User: How does a small helical protein grip a surface where charged side chains lie among aromatic and aliphatic ones? The target is a glutaredoxin domain-containing protein from Rhodosorus marinus, and the binder is an 84-residue minibinder.

Target: MAARNTEMIFKDCLRESVVIFCTSSCNSTREVRYELAVAREGIPGVRKSTVVHLDRIRGGRALRKYLVETTNVKSGPIVFIDGKLVGSADEVKRLYRAGELRGMIAEAVRKSRLRRGHSSSVQYDSQLPIVSQDA

Starting binder: MEEFWRLYDEAMAEAFRLQDAAEARRRGESRESAPDLLERLERFERAVAEVYRLAREQGASESILRSLRIHLRFARRQIRALRA

Expert: It has to cover nonpolar groups while leaving charges with either a partner or access to water. The site is largely helical and includes the target's Arg30, Tyr34, Val38, Tyr96 and Arg97, which the binder meets with its first and third helices. All structures and binding effects here are computed with a model, not measured.

User: What does D20E do? The binder's Asp20, in helix 1, forms a salt bridge with the target's Arg30.

Expert: Predicted binding is reduced, and the model cannot place the binder reliably. Glutamate keeps the charge but adds a methylene, so the salt bridge may depend on aspartate's shorter reach.

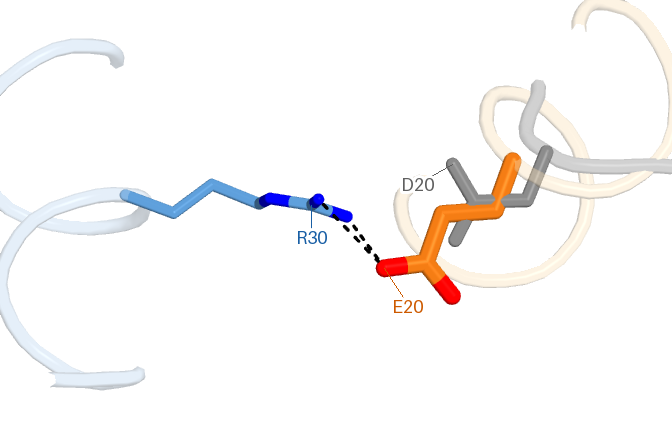
D20E beside the target's Arg30, with the old side chain gray, the new one orange and target residues blue. Each close-up shows one of several predicted models, with close polar atoms joined by dashes; a bond that most other predictions lack is treated as absent in the text.

User: And F16T? Phe16, on the same binder helix, lies against the target's Arg30 and Tyr34.

Expert: This design is expected to be a much weaker binder. No dependable pose emerges. Threonine is probably too small and polar to replace a ring that covers both a tyrosine and an arginine.

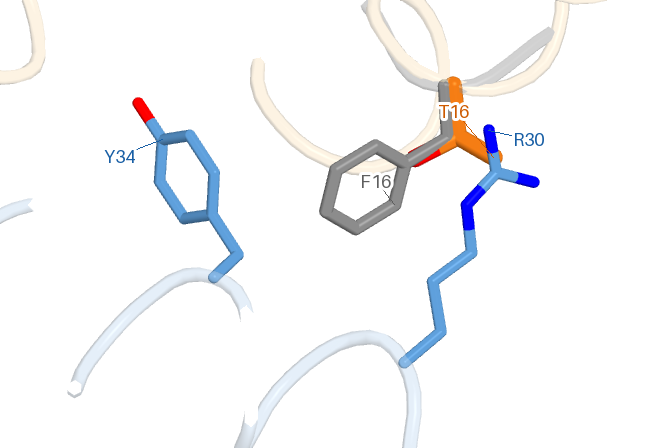
F16T laid onto the earlier pose, with the target's Arg30 and Tyr34.

User: The binder's Asp9, also in helix 1, pairs with the target's Arg97 but sits near the like charge of its Glu31. How does D9N fare?

Expert: The calculation strongly disfavors it, leaving the binding mode uncertain. Asparagine has nearly the same shape without the charge, which suggests that attraction to Arg97 outweighs any repulsion from Glu31.

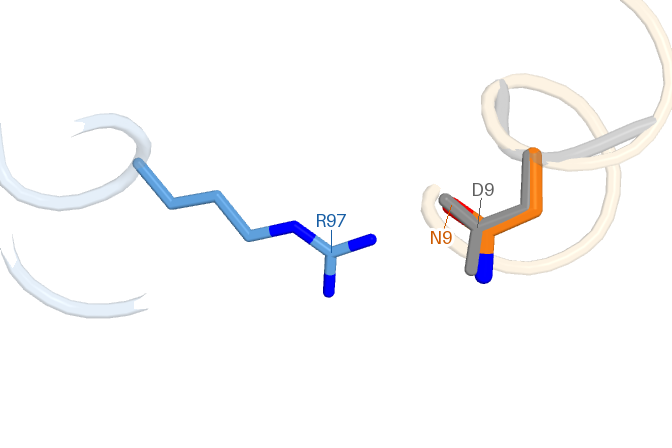
D9N laid onto the earlier pose, with the target's Arg97.

User: What about S67R in helix 3? The binder's Ser67 hydrogen-bonds to the target's Tyr34 and nestles against that residue and Val38.

Expert: By the model, it is less likely to bind. The complex has no well-defined arrangement, plausibly because a long, charged side chain cannot fit where serine sits.

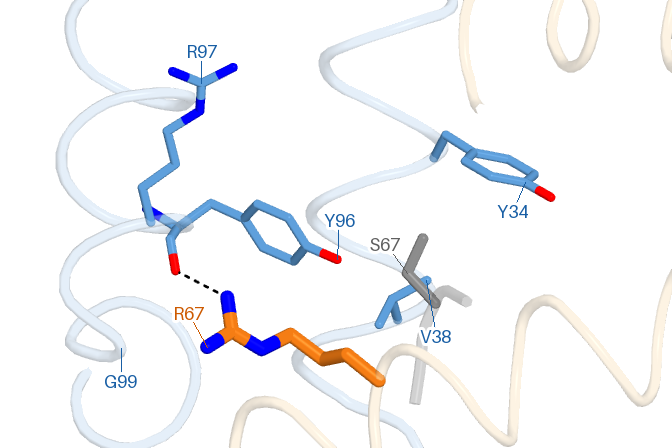
S67R among the target's Tyr34, Val38, Tyr96, Arg97 and Gly99.

User: What happens with D9I, at the binder aspartate that pairs with the target's Arg97?

Expert: Predicted binding is sharply reduced, with no trustworthy pose. Neither a polar nor a hydrophobic neutral residue substitutes for aspartate, pointing again to the negative charge.

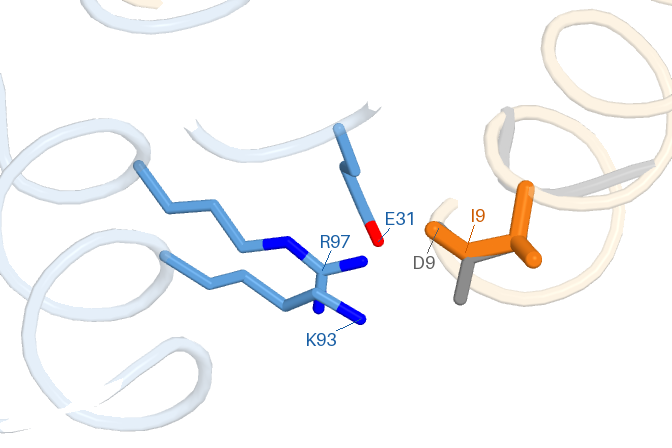
D9I laid onto the earlier pose, with the target's Glu31, Lys93 and Arg97.

User: How about R66L? The binder's Arg66, in helix 3, touches the target's Val38 and Glu41, hydrogen-bonds to the Val38 backbone and lies near its Arg102.

Expert: It is expected to be a stronger binder, and becomes the working design. Leu66 gives up the hydrogen bond but still rests against Val38 and Glu41. The likely benefit is a compact hydrophobic contact with no positive charge beside Arg102.

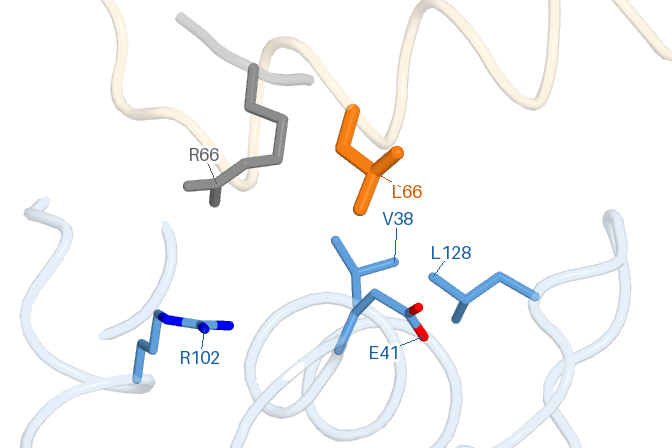
R66L with the target's Val38, Glu41, Arg102 and Leu128.

User: The binder's Trp5, in helix 1, leans on the target's Arg97. What does W5F do to the working design?

Expert: Predicted binding is reduced. Phe5 still meets Arg97, but tryptophan's larger, more electron-rich ring system is generally the better partner for an arginine, which may explain the difference.

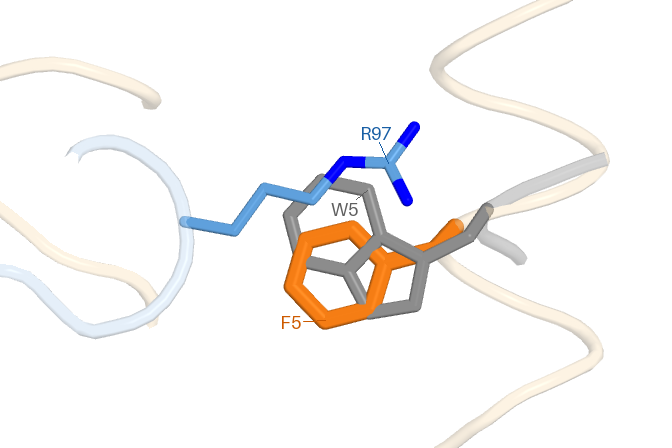
W5F next to the target's Arg97.

User: And S63T? The binder's Ser63, early in helix 3, touches the target's Tyr96.

Expert: Predicted binding is about the same, so the working design keeps serine. The binder adopts a different pose, with Thr63 against the target's Tyr34. A similar outcome therefore need not mean a similar interface.

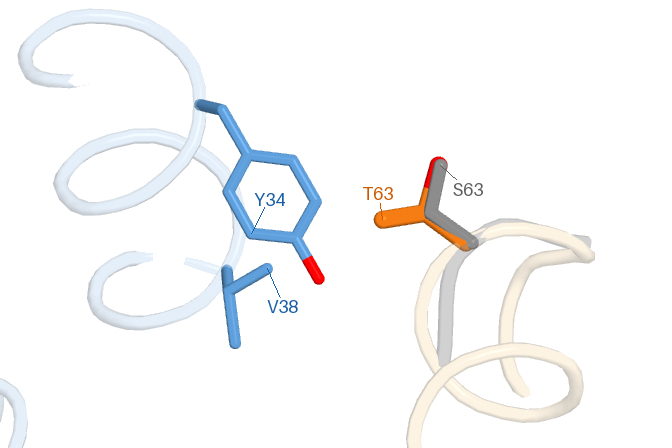
S63T with the target's Tyr34 and Val38, the old binder laid onto the new pose.

User: In the working design, the binder's Phe16 contacts the target's Arg30, Glu31 and Tyr34. What comes of F16K?

Expert: That design is far less likely to bind, by the model, and its placement is unresolved. Lysine brings a positive charge toward Arg30, but neutral threonine also fares badly, so losing the broad nonpolar ring is the likelier shared cause.

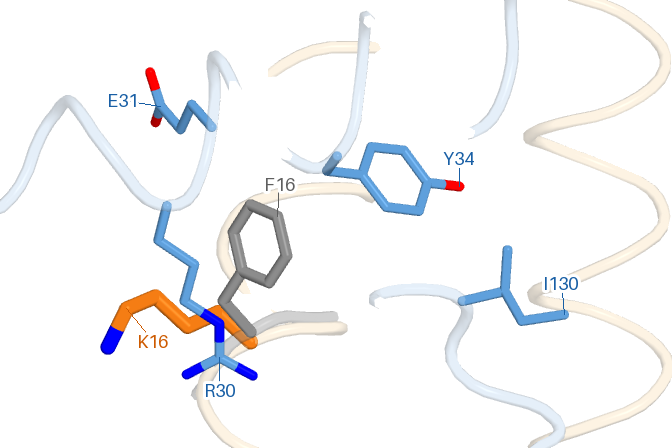
F16K with the target's Arg30, Glu31, Tyr34 and Ile130.

User: What about Q19R? The binder's Gln19, in helix 1, hydrogen-bonds to the target's Arg30 and touches its Ile130.

Expert: Predicted binding is essentially unchanged, and glutamine stays. Arg19 makes no lasting contact with the target, and the binder's Phe16 loses touch with Glu31. Those contacts appear to contribute little.

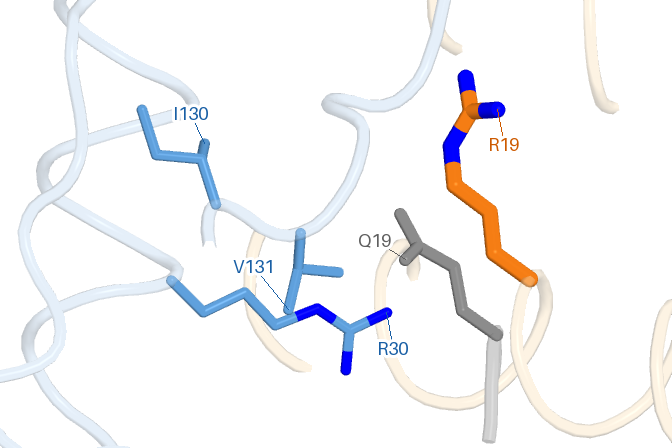
Q19R near the target's Arg30, Ile130 and Val131.

User: How does W5E fare, replacing the binder ring that lies against the target's Arg97?

Expert: It is heavily disfavored by the calculation, which finds no convincing pose. Glutamate could in principle pair with arginine, but together with the phenylalanine result, this suggests that the position needs a large aromatic surface.

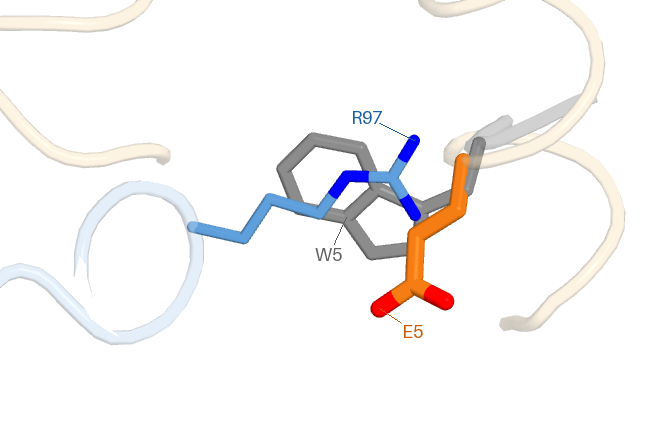
W5E laid onto the earlier pose, with the target's Arg97.

User: And S67T? The binder's Ser67 now has both side-chain and backbone hydrogen bonding with the target's Tyr34, and still touches Val38.

Expert: A much weaker binder is expected. The model settles on no clear arrangement, although threonine retains the hydroxyl. Since arginine is also disfavored here, space is probably tight, and threonine's branching suits a helix less well.

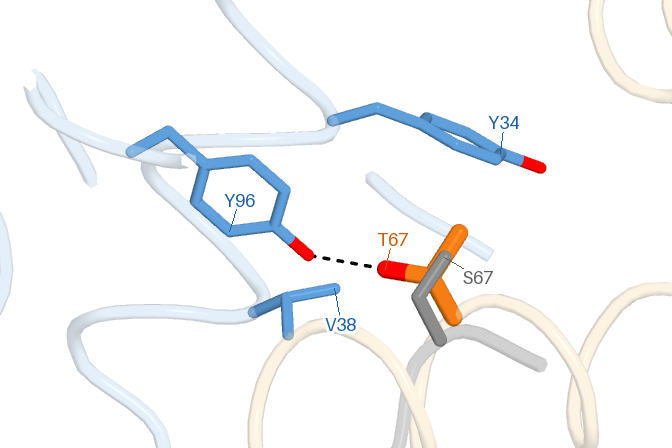
S67T with the target's Tyr34, Val38 and Tyr96.

User: The binder's Leu66 rests against the target's Val38 and Glu41. What does L66M do?

Expert: The model rates it less likely to bind. The pose shifts, and Met66 keeps the Val38 contact but loses Glu41. Hydrophobicity alone seems insufficient, and leucine's branched shape may fit better than a flexible chain.

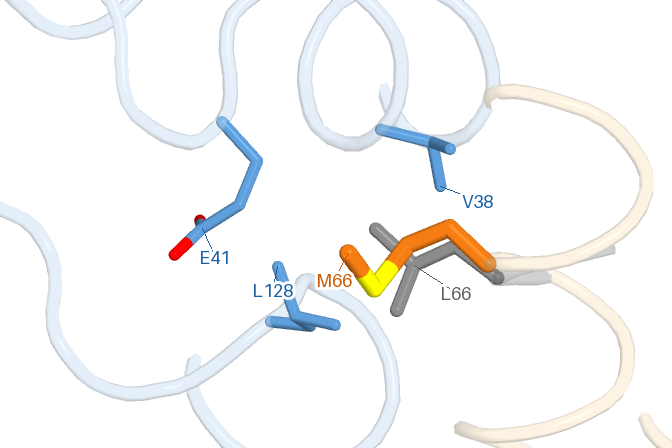
L66M with the target's Val38, Glu41 and Leu128.

User: What about F74L? The binder's Phe74, in helix 3, touches the target's Ile130.

Expert: Predicted binding is improved, and this replacement joins R66L in the working design. Leu74 has no persistent target contact. Elsewhere, the binder's Met12 comes against the target's Tyr34, while Ser67 loses a hydrogen bond to that tyrosine. The smaller residue may let the helices settle differently, but the contacts do not clearly explain the gain.

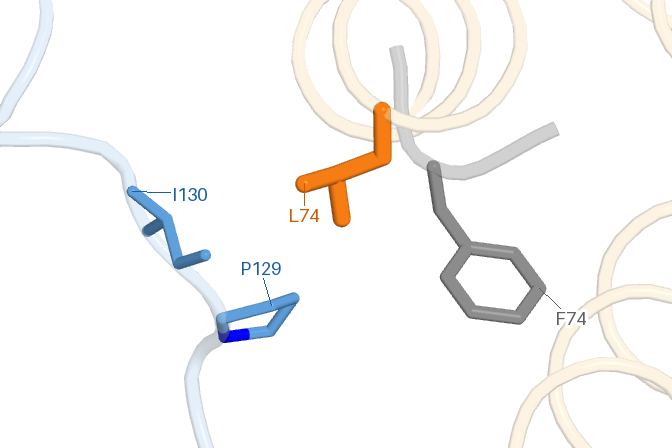
F74L near the target's Pro129 and Ile130.

User: With Leu74 in place, what happens with L66R, at the binder leucine touching the target's Val38 and Glu41?

Expert: Predicted binding is greatly reduced, and no reliable pose remains. This agrees with the earlier comparison of these residues, and plausibly reflects the return of a positive charge near the target's Arg102 along with the loss of leucine's fit.

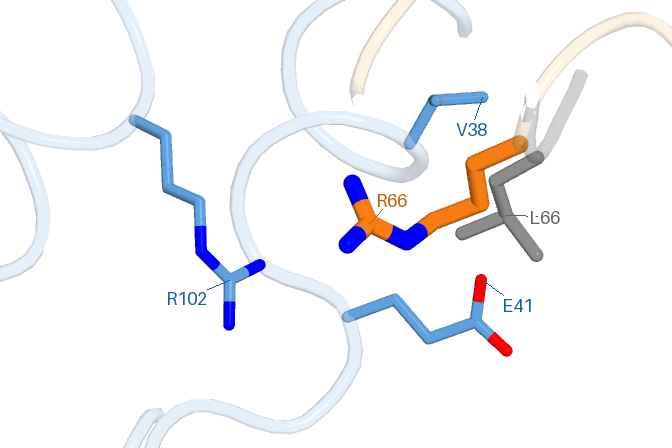
L66R with the target's Val38, Glu41 and Arg102.

User: And W5F in this background, where the binder's Trp5 still lies against the target's Arg97?

Expert: The calculation disfavors it here too. Phe5 keeps the contact, so the size or character of the ring seems to matter beyond simply reaching the arginine.

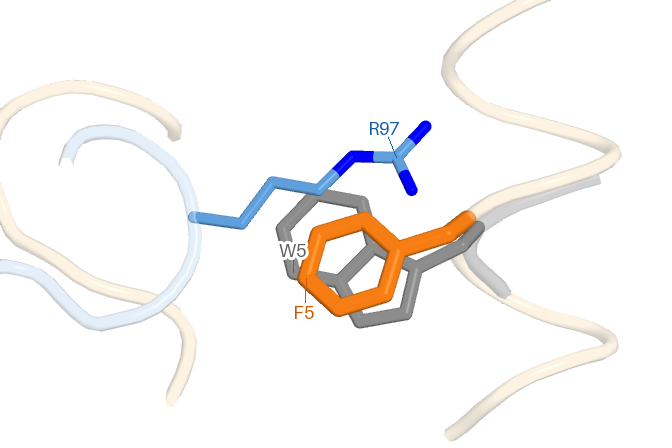
W5F in the Leu74 background, beside the target's Arg97.

User: The binder's Ser61, in the loop before helix 3, only grazes the target's Tyr96 and Gly99. How does S61N fare?

Expert: This design is expected to be a much stronger binder, and becomes the working design. Asn61 hydrogen-bonds to the backbone of the target's Tyr96 and Arg97 and sits against Gly99. The neighboring binder residue, Glu62, gains a salt bridge with the target's Arg102. The amide probably reaches backbone groups that serine cannot, anchoring the loop and positioning Glu62.

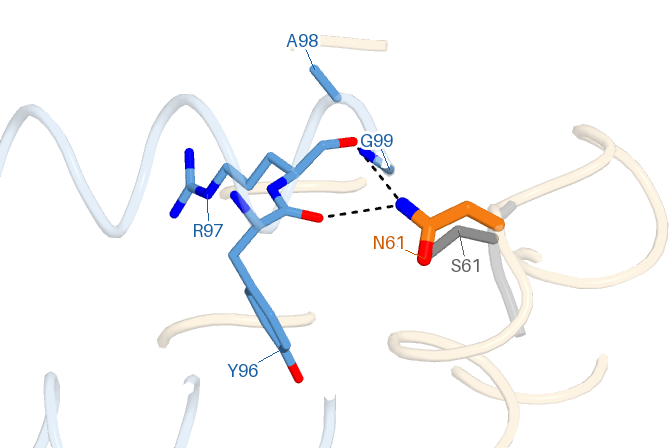
S61N with the target's Tyr96, Arg97, Ala98 and Gly99.

User: What does M12Q do? The binder's Met12, in helix 1, lies against the target's Tyr34.

Expert: Predicted binding hardly changes, so methionine stays. Gln12 keeps the Tyr34 contact and hydrogen-bonds to the target's Glu31, while the binder's Ser67 regains its hydrogen bond to Tyr34. The new bonds may merely repay the cost of taking a polar group out of water.

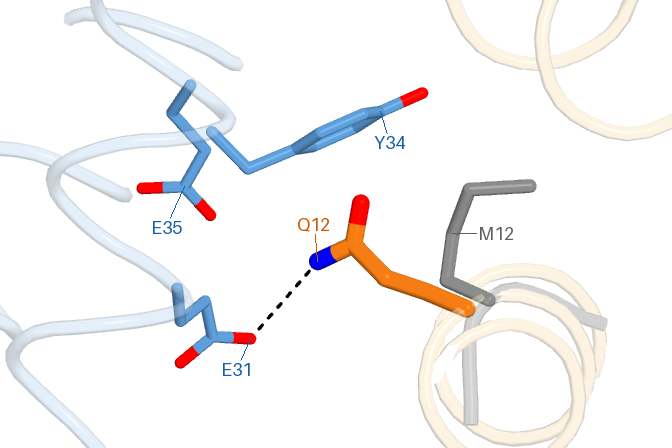
M12Q with the target's Glu31, Tyr34 and Glu35.

User: Which design comes out best overall?

Expert: The one carrying R66L+F74L+S61N. Its predicted binding is greatly improved over the start, and the model is confident in its interface.

Final binder: MEEFWRLYDEAMAEAFRLQDAAEARRRGESRESAPDLLERLERFERAVAEVYRLAREQGANESILLSLRIHLRLARRQIRALRA

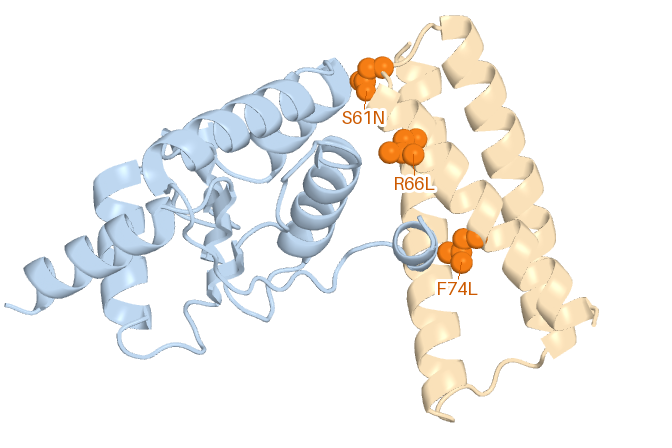
The final complex, with the target pale blue, the binder pale orange and the side chains that differ from the start as orange spheres.

User: So what does this target want from a binder?

Expert: The predictions favor meeting the target's arginines with both a ring and an acid. On binder helix 1, Trp5 and Asp9 serve the target's Arg97, while Phe16 and Asp20 serve its Arg30. Phe16 also covers the target's Tyr34, beside binder position 12, where methionine and glutamine do about equally well.

On helix 3, they favor a small serine at 67 against the target's Tyr34 and Val38, leucine at 66 against its Val38 and Glu41, and leucine over phenylalanine at 74. In the preceding loop, they favor asparagine at 61 to bond with the target's backbone, with Glu62 paired to the target's Arg102. The binder's Tyr8 and Ile64 also meet the target's Tyr96, and its His71 meets Tyr34, though their importance is untested. Positions 19 and 63 tolerate the replacements tried.

The calculations argue against shrinking or removing the rings at binder positions 5 and 16, neutralizing Asp9, lengthening Asp20, enlarging Ser67, or putting arginine or methionine at 66.